Biochemist: This target site sets an awkward chemical problem. Aromatic and aliphatic side chains want to be covered by something greasy, yet lysine, arginine and several glutamates sit among them and want partners of opposite charge. The target is a SiaC family regulatory phosphoprotein domain-containing protein from a Flavobacteriales bacterium. The binder is a 63-residue minibinder built mainly from two helices.

Target sequence: MHTLHIPATRTTPEVHFQPETGHCTLTGVSIPEHAQEFYQPVIQWLDTFLAYSRRPVTLRIALTYFNSSSLKALYILLGRARQAQLMGSTVRIIWVVEEDDEFMLESSAYFAELLGVKMDIEMLGEGGAGERRAV

Starting binder: QIDFSDEDDEEEILEFFYKFFSYLAKRLKSRKDKKSFERFIERGLSMDPEFKDLILEIIKKLQ

Folding the sequences together gives this model.
Amino acid sequence: MHTLHIPATRTTPEVHFQPETGHCTLTGVSIPEHAQEFYQPVIQWLDTFLAYSRRPVTLRIALTYFNSSSLKALYILLGRARQAQLMGSTVRIIWVVEEDDEFMLESSAYFAELLGVKMDIEMLGEGGAGERRAV
Amino acid sequence: QIDFSDEDDEEEILEFFYKFFSYLAKRLKSRKDKKSFERFIERGLSMDPEFKDLILEIIKKLQ
Repeated sequence: MHTLHIPATRTTPEVHFQPETGHCTLTGVSIPEHAQEFYQPVIQWLDTFLAYSRRPVTLRIALTYFNSSSLKALYILLGRARQAQLMGSTVRIIWVVEEDDEFMLESSAYFAELLGVKMDIEMLGEGGAGERRAV
Repeated sequence: QIDFSDEDDEEEILEFFYKFFSYLAKRLKSRKDKKSFERFIERGLSMDPEFKDLILEIIKKLQ
């Protein structure tokens, strides 16, 4: 499989999904007008990778903001990670939260409870390294 | 397995937002930090301004 790399725009996050390492990162803001158009190839790439590889996956969600249309996309993406776990794959989900961003922190709790999935929280501080904890 | 559909689904988007925002509102209200809760409301309104009345209804139910 080839690396999936979609550069960030003003309205869509950077996508960097690496088949050689299993490191899969979304970074930035997610306010697409048509979330399906943006996210469908991302979800399809992940589905294909999880179907053909036994490599451990780290899915890192580093969104600073998302709109309502992105809610369904995130639910689907994280749901595919959970399905892979249930089928015996190693999938680690890291949810990145900037310091004092209670909205994004609680968003992680919502998806974790809704999907029955463990999320590792990476807290970013001003000028410091992130801290991680399970949700 | 849930997937995107080719059909318009405005009711589904509203349902996803309602469940998400209600969950967060309940958790953030219980912390009794008024300033954080006001920022949360502002953040919800910026997500989809068309859901303003729904947001206000959710907040009113928590009172």

Structural biologist: One caution applies throughout: the structures and the comparisons between designs all come from computation, and nothing here has been measured at the bench.

Biochemist: The first mutant puts aspartate in place of Phe20, phenylalanine in place of Leu24 and isoleucine in place of Met47. In the starting binder, Phe20 lies on helix 1 against the target's Phe66, Leu71, Phe103, Ser107 and Tyr110. Leu24, one turn on, covers Phe103, Glu106, Ser107 and Tyr110. Met47, on helix 2, touches Phe66, Asn67, Leu71 and Phe103, and its backbone hydrogen-bonds to Tyr65. What happens?

Structural biologist: It ranks far lower, so the start remains the incumbent. The model can't settle on a docked arrangement, which leaves no new contacts to read. A charged aspartate among the target's aromatics is a plausible culprit, but three swaps came together.

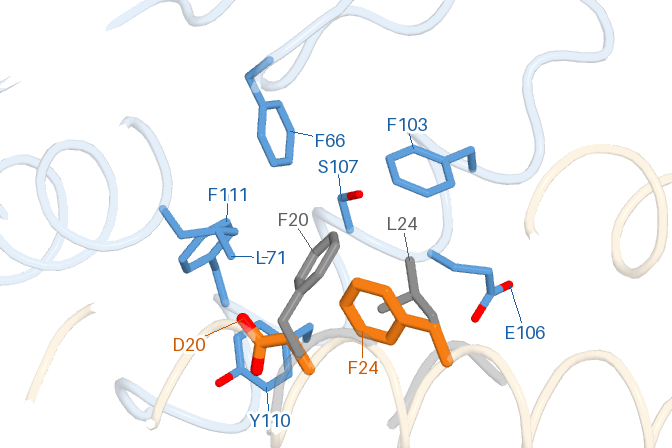
Close-up of phenylalanine in place of Leu24 and aspartate in place of Phe20, laid onto the earlier design's pose, with the old side chains gray, the new ones orange and target residues, including Phe66, Phe103 and Tyr110, blue. The close-ups each come from a single predicted structure, whose polar contacts are dashed; the text counts only contacts that most of the models share.

Biochemist: Next, leucine in place of Ile2, phenylalanine in place of Tyr23 and glutamine in place of Gly44. Ile2, in the N-terminal loop, rests on the target's Tyr75 and Ile76, with a backbone hydrogen bond to Arg80. Tyr23 touches Ala109, Tyr110 and Glu113, and its side chain hydrogen-bonds to Glu113 and to the backbone of Ala109. Gly44 only grazes Phe103.

Structural biologist: In silico it underperforms the incumbent by a wide margin. Phe23 still covers Ala109 and Tyr110, but both hydrogen bonds are gone. Leu2 keeps its bond to Arg80, and Gln44 makes only glancing contact. Phenylalanine has no hydroxyl, so the lost polar contacts probably hurt, though the trio can't be separated.

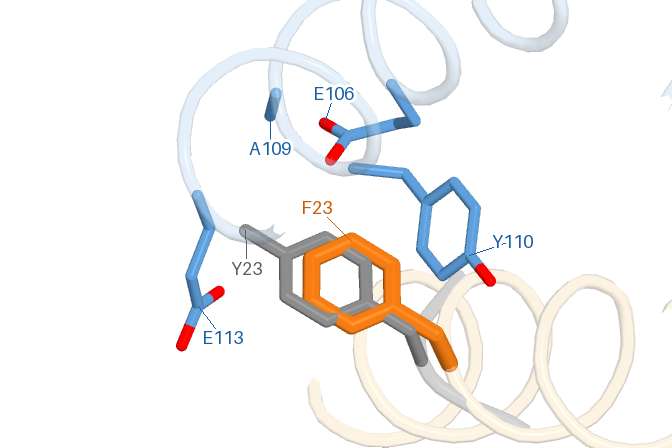
Close-up of phenylalanine in place of Tyr23, with the target's Glu106, Ala109, Tyr110 and Glu113.

Biochemist: Now leucine in place of Ile2 again, with threonine in place of Asp3 and isoleucine in place of Phe40. Asp3 forms a salt bridge with the target's Arg80, and Phe40, on helix 2, sits against Phe103.

Structural biologist: This mutant scores above the incumbent and replaces it, so all three swaps carry forward. Leu2 reaches Lys72, Tyr75 and Ile76, Thr3 makes a backbone hydrogen bond to Lys72, and Ile40 has no lasting contact. With a salt bridge lost, these contacts don't really explain the gain.

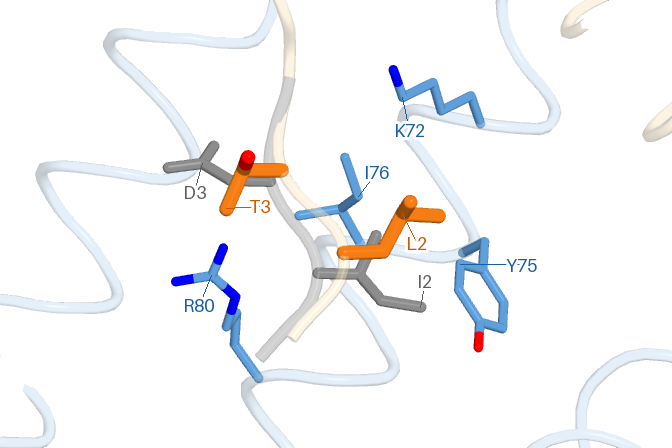
Close-up of leucine in place of Ile2 and threonine in place of Asp3, with the target's Lys72, Tyr75, Ile76 and Arg80.

Biochemist: On that new incumbent, try lysine in place of Phe20, tyrosine in place of Phe21 and glutamate in place of Tyr23. Phe20 and Tyr23 hold the contacts already described, while Phe21 merely brushes Phe103.

Structural biologist: The combination is predicted to be severely damaging, and the incumbent stays. The whole pose shifts. Lys20 pairs with the target's Glu113 and touches Tyr110, Tyr21 contacts Phe103 and Tyr110 and hydrogen-bonds to Ser107, and Glu23 finds no steady partner. The new polar contacts evidently don't compensate, perhaps because Lys20 leaves Phe66, Leu71 and Phe103 without their greasy cover.

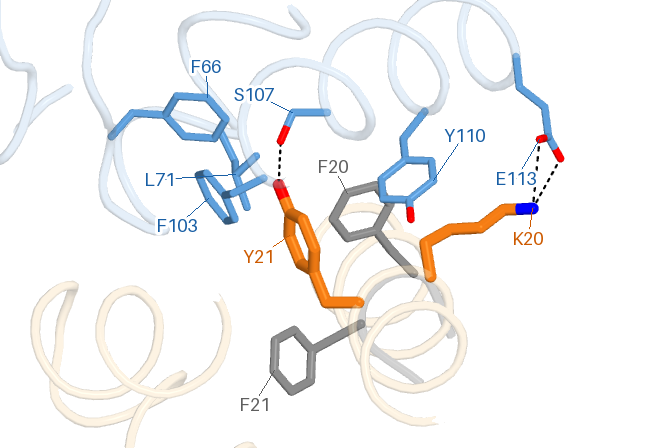
Close-up of lysine in place of Phe20 and tyrosine in place of Phe21, with the old binder laid onto the new pose, near the target's Phe66, Leu71, Phe103 and Glu113.

Biochemist: What about tyrosine in place of Phe20, leucine in place of Tyr23 and tryptophan in place of Ser46? Ser46, on helix 2, contacts the target's Tyr65 and hydrogen-bonds to it through both side chain and backbone.

Structural biologist: Predicted affinity is much lower, and nothing is carried forward. No reliable docked arrangement emerges, so the new contacts are unknown. Leucine can't hydrogen-bond to Glu113 as Tyr23 does, which may contribute, but the other two swaps are equally open to suspicion.

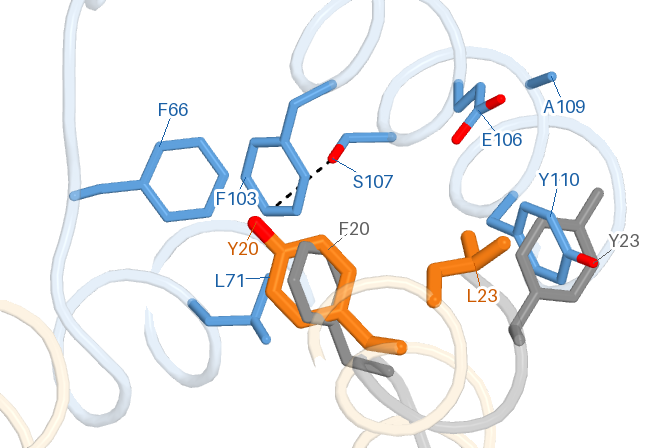
Close-up of tyrosine in place of Phe20 and leucine in place of Tyr23, with target residues including Phe66, Phe103, Ala109 and Tyr110.

Biochemist: Then methionine in place of Tyr23, valine in place of Arg27 and alanine in place of Leu28. Arg27 touches the target's Glu106 and forms a salt bridge with it. Leu28 lies over Glu102, Phe103 and Glu106.

Structural biologist: The mutant ranks lower, though not drastically so, and the incumbent holds. Met23 keeps only Tyr110, Val27 scarcely reaches Glu106, and Ala28 loses its contacts. Binder Arg39 does pick up a salt bridge with Glu102. The likely cost is shrinkage: all three new side chains cover less of the target.

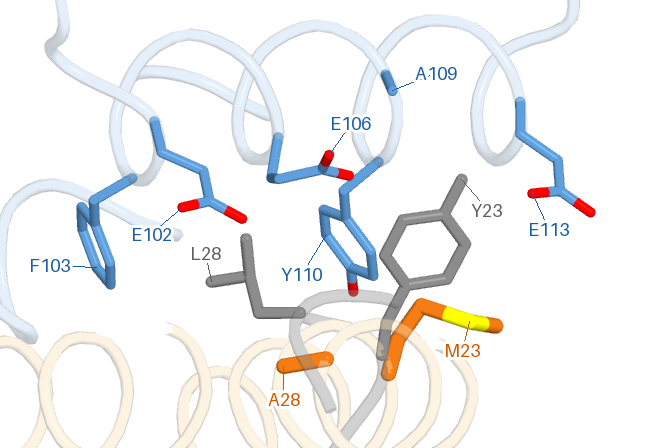
Close-up of methionine in place of Tyr23 and alanine in place of Leu28, with target residues including Glu102, Phe103, Tyr110 and Glu113.

Biochemist: Position 27 again: tyrosine in place of Arg27, with leucine in place of Thr3 and valine in place of Ile13. Thr3 has its backbone bond to Lys72, and Ile13 sits on the target's Ser68.

Structural biologist: It scores below the incumbent, by a moderate margin, and is dropped. Leu3 now touches Ile43, Val13 keeps Ser68, and Tyr27 still contacts Glu106 but without a salt bridge. Neutral tyrosine can't replace arginine's positive charge opposite a glutamate, which may account for some of the loss.

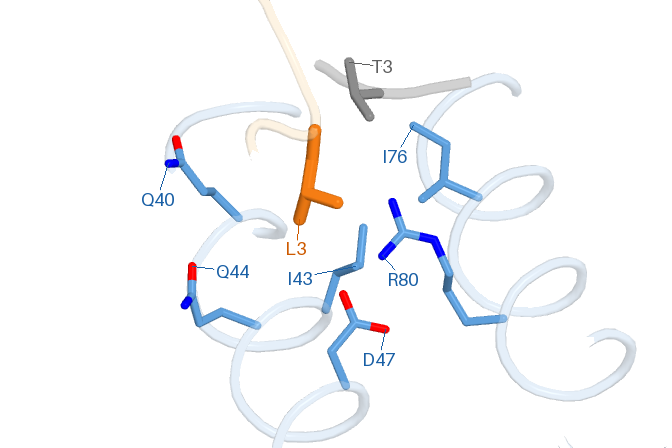
Close-up of leucine in place of Thr3, with target residues including Gln40, Ile43, Ile76 and Arg80.

Biochemist: Next, leucine in place of Phe16, aspartate in place of Lys19 and lysine in place of Asp48. Phe16 covers the target's Leu71, Lys72 and Tyr75, Lys19 just grazes Tyr110, and Asp48 touches and hydrogen-bonds to Ser68.

Structural biologist: This one outperforms the incumbent in silico, so all three swaps join the design. Leu16 keeps every old contact and adds Tyr110. Asp19 touches Tyr110 and hydrogen-bonds to it. Lys48 stays on Ser68 but loses the hydrogen bond. The added contacts with Tyr110 are a reasonable explanation, though no single swap can claim the gain.

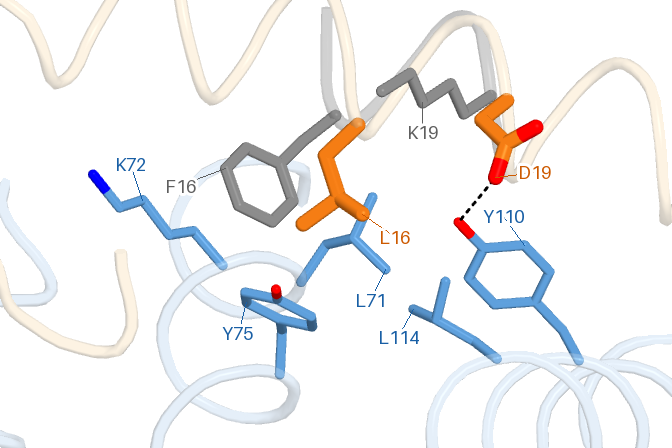
Close-up of leucine in place of Phe16 and aspartate in place of Lys19, with the target's Leu71, Lys72, Tyr75, Tyr110 and Leu114.

Biochemist: From there, serine in place of Gln1, leucine in place of Phe4 and glutamine in place of Met47. Gln1 has only fleeting contacts. Phe4 sits among the target's Ala35, Gln36, Tyr39, Ile43, Ala73 and Ile76. Met47 now covers Phe66, Asn67 and Phe103, with backbone hydrogen bonds to Tyr65 and Ser68.

Structural biologist: Predicted affinity falls sharply, and the incumbent is unchanged. Leu4 keeps Gln36, Ile43 and Ile76 but loses the other three. Gln47 touches Tyr65 and Asn67 and hydrogen-bonds to the backbone of Phe66. Leucine is smaller than phenylalanine, so it probably fills the Phe4 site less well.

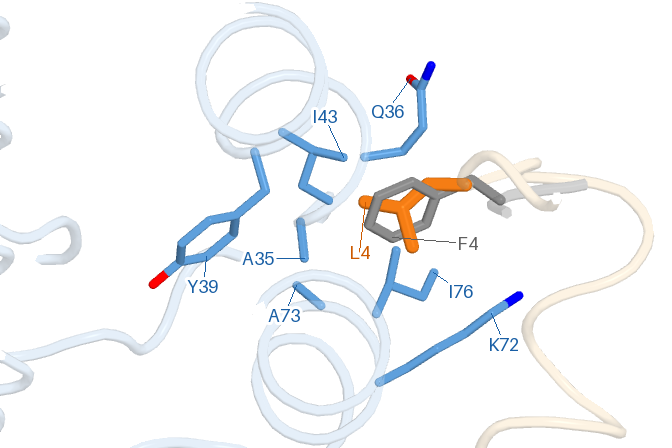
Close-up of leucine in place of Phe4, with target residues including Ala35, Tyr39, Ile43 and Ile76.

Biochemist: Consider valine in place of Tyr23, asparagine in place of Ser36 and tyrosine in place of Arg43. Tyr23 currently touches Ala109 and Tyr110 and hydrogen-bonds to Glu113. Ser36 contacts and hydrogen-bonds to Glu102. Arg43 lies on Tyr65 and Phe103.

Structural biologist: The trio is predicted to be strongly damaging, and it is set aside. Val23 retains only Tyr110, Asn36 has no stable contact, and Tyr43 touches Ile31 and Tyr65 but not Phe103. Small, nonpolar valine can't keep the hydrogen bond to Glu113, a likely part of the loss.

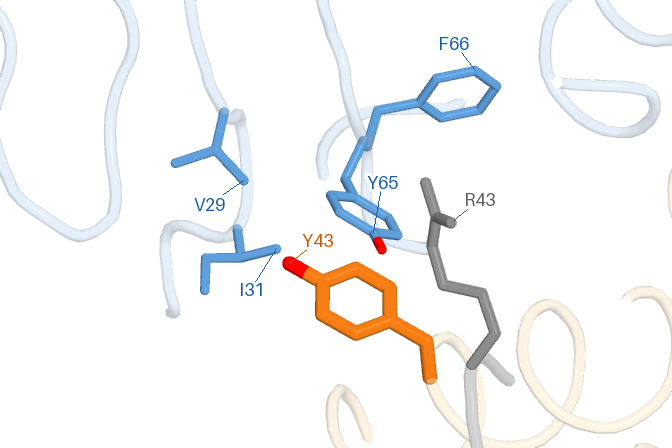
Close-up of tyrosine in place of Arg43, with the old binder laid onto the new pose, near the target's Val29, Ile31, Tyr65 and Phe66.

Biochemist: And alanine in place of Ser36, methionine in place of Arg43 and glutamate in place of Met47, against the same old contacts?

Structural biologist: It ranks far below the incumbent, which survives. Ala36 still touches Glu102, and Met43 gains Phe66 and Asn67 while keeping Tyr65 and Phe103. Glu47 hydrogen-bonds to Ser68 but gives up Phe66, Asn67 and Phe103. A negative charge suits those two aromatics poorly, which may outweigh what Met43 gains.

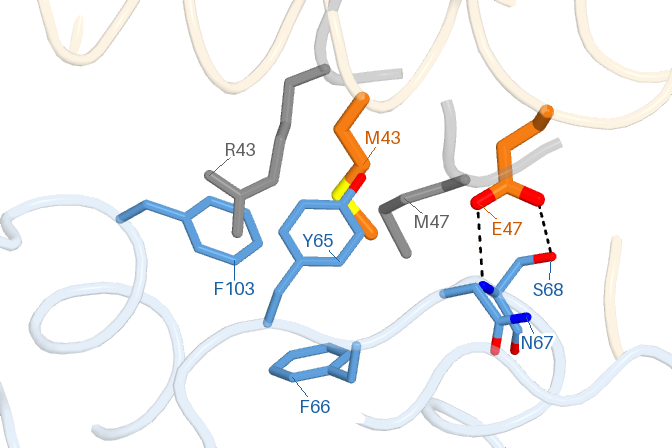
Close-up of glutamate in place of Met47 and methionine in place of Arg43, with the old binder laid onto the new pose, near the target's Tyr65, Phe66, Asn67, Ser68 and Phe103.

Biochemist: Isoleucine in place of Met47 returns here, with tyrosine in place of Gln1 and asparagine in place of Asp6. Asp6 only skims the target's Gln36.

Structural biologist: In silico the mutant does much worse than the incumbent, so no swap is kept. Tyr1 finds no lasting contact, and Asn6 behaves like Asp6. Ile47 just grazes Tyr65, Ser68 and Phe103. Isoleucine is greasy too, but its shorter, branched side chain may not replace methionine's reach.

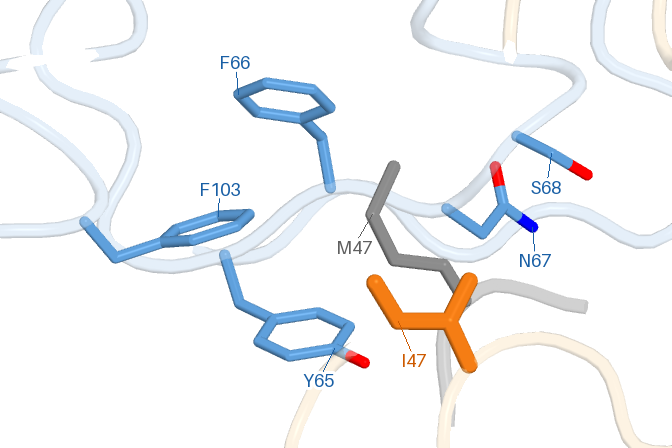
Close-up of isoleucine in place of Met47, with the target's Tyr65, Phe66, Asn67, Ser68 and Phe103.

Biochemist: Now the glutamate-rich edge: methionine in place of Leu28, lysine in place of Asp33 and lysine in place of Ser36. Leu28 covers Glu102 and Glu106, Asp33 sits near the like-charged Glu102, and Ser36 hydrogen-bonds to Glu102.

Structural biologist: Predicted affinity is far lower, and the incumbent stands. Met28 touches Glu102, Phe103 and Glu106, Lys33 makes no steady contact, and Lys36 moves onto Phe103. On charge alone, two lysines near Glu102 look sensible, so the contacts leave much of this drop unexplained.

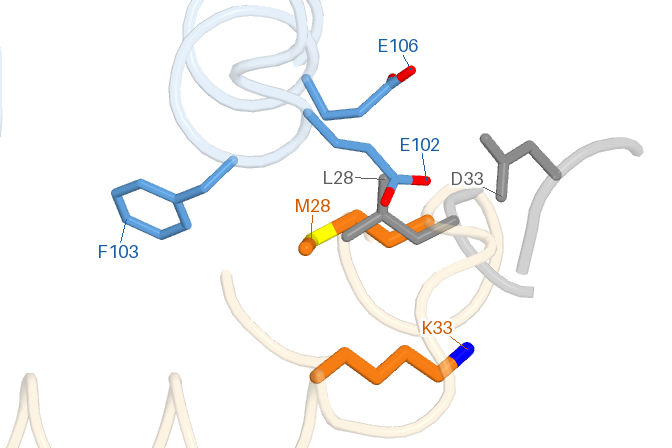
Close-up of methionine in place of Leu28 and lysine in place of Asp33, with the target's Glu102, Phe103 and Glu106.

Biochemist: Leucine in place of Asp9, tyrosine in place of Leu16 and serine in place of Asp33? Asp9 touches Lys72 and forms a salt bridge with it, while Leu16 covers Leu71, Lys72, Tyr75 and Tyr110.

Structural biologist: This scores well below the incumbent, which remains in place. Leu9 and Ser33 have no lasting contacts, and Tyr16 keeps Lys72 and Tyr75 but loses Leu71 and Tyr110. Uncharged leucine can't pair with Lys72, a probable contributor.

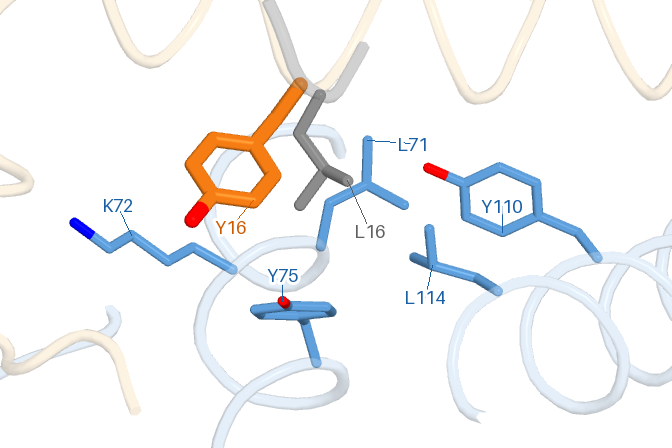
Close-up of tyrosine in place of Leu16, with the target's Leu71, Lys72, Tyr75, Tyr110 and Leu114.

Biochemist: Glycine in place of Phe4, aspartate in place of Phe17 and tyrosine in place of Leu24? Phe17 rests on the target's Leu71, and Leu24 on Phe103, Glu106 and Ser107.

Structural biologist: The set is predicted to be highly damaging, and the incumbent is retained. The model gives no trustworthy docking, so there are no contacts to compare. Glycine has no side chain to fill the space Phe4 occupies, which may matter, but the blame can't be divided.

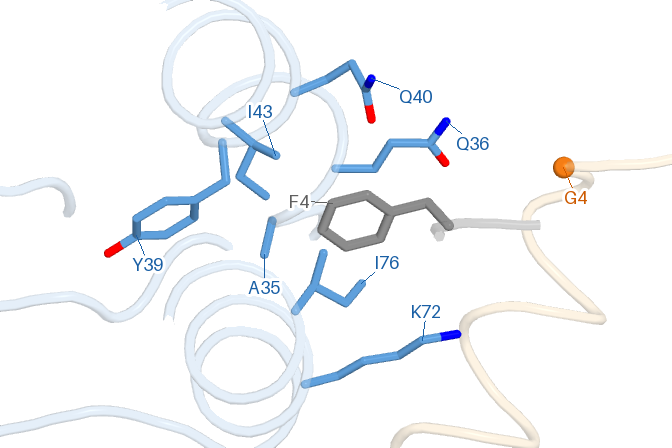
Close-up of glycine in place of Phe4, laid onto the earlier design's pose, with target residues including Ala35, Tyr39, Ile43 and Ile76.

Biochemist: Tryptophan in place of Glu12, arginine in place of Leu28 and asparagine in place of Arg31? Glu12 touches Lys72 and forms a salt bridge with it. Arg31 contacts Glu102 and pairs with both Glu102 and Glu106.

Structural biologist: It ranks much lower than the incumbent and is discarded. Arg28 does gain a salt bridge with Glu106, but Trp12 and Asn31 hold no steady contact. Both are neutral, so the charge pairing with Lys72 and the glutamates is lost, and one new salt bridge apparently doesn't make up for it.

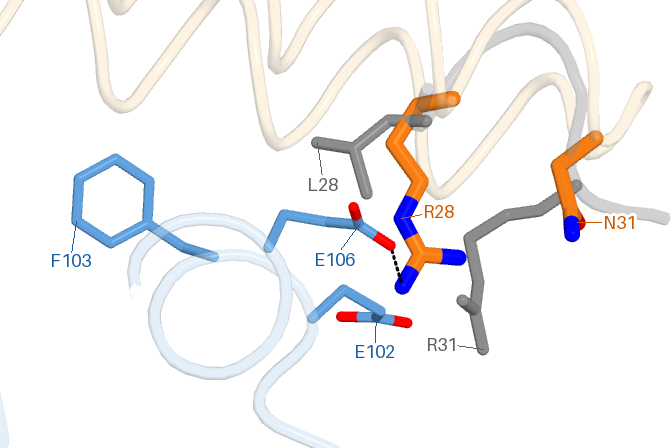
Close-up of arginine in place of Leu28 and asparagine in place of Arg31, with the target's Glu102, Phe103 and Glu106.

Biochemist: And methionine in place of Phe4, lysine in place of Leu28 and lysine in place of Arg43?

Structural biologist: Predicted affinity again drops steeply, and the incumbent is untouched. Lys28 forms salt bridges with Glu102 and Glu106, and Lys43 keeps Tyr65 and Phe103. Met4, however, touches only Lys72, and neighboring Leu2 loses Tyr75, Gly79 and Arg80. Methionine lacks phenylalanine's aromatic ring, so it may be a poor filler there.

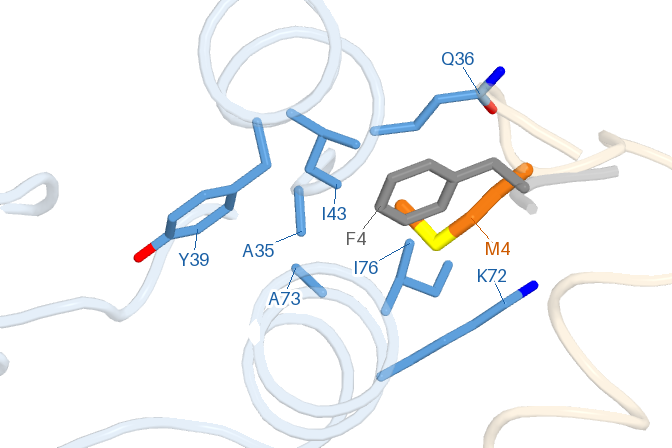
Close-up of methionine in place of Phe4, with target residues including Ala35, Tyr39, Ile43, Lys72 and Ile76.

Biochemist: So which design comes out on top overall?

Structural biologist: The incumbent with Leu2, Thr3, Leu16, Asp19, Ile40 and Lys48. It is predicted to be far better than the start, with a confidently modelled interface.

Final binder: QLTFSDEDDEEEILELFYDFFSYLAKRLKSRKDKKSFERIIERGLSMKPEFKDLILEIIKKLQ

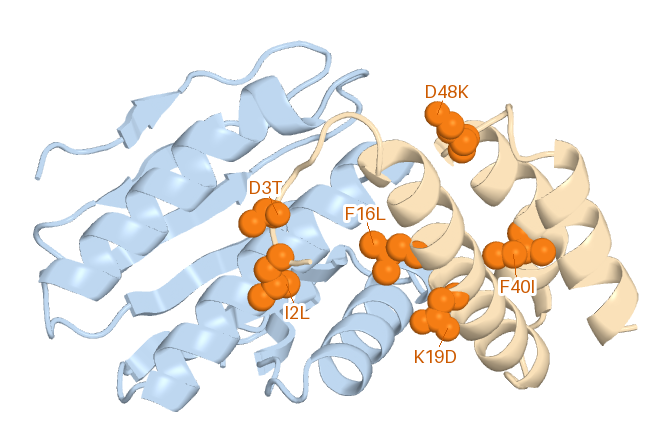
The whole final complex, with the target pale blue, the binder pale orange and the side chains that differ from the start shown as orange spheres.

Biochemist: What does this target want from a binder?

Structural biologist: The predictions favor a greasy core with charges matched around it. Phe4 fills the site around Tyr39, Ile43 and Ile76, and leucine, methionine and glycine all appear in losing mutants there. Phe20 covers Phe66, Leu71 and Phe103, where aspartate, lysine and even tyrosine fare badly in combination. Met47 seems to need both length and grease, since isoleucine, glutamine and glutamate all come with large losses. At position 16, leucine arrives with a gain and tyrosine with a loss.

Biochemist: And the polar positions?

Structural biologist: Tyr23 pairs an aromatic ring with a hydrogen bond to Glu113, and none of its five replacements sits in a winning mutant. Acids at positions 9 and 12 suit Lys72, while arginines at 27 and 31 suit Glu102 and Glu106. Avoid putting charge into the greasy core or neutral side chains where a salt bridge stands. Don't assume that extra positive charge near the glutamates helps either: lysine or arginine at position 28 gains salt bridges, yet both mutants rank far lower. Every mutant combines three swaps, so these are leanings for each position, not proofs.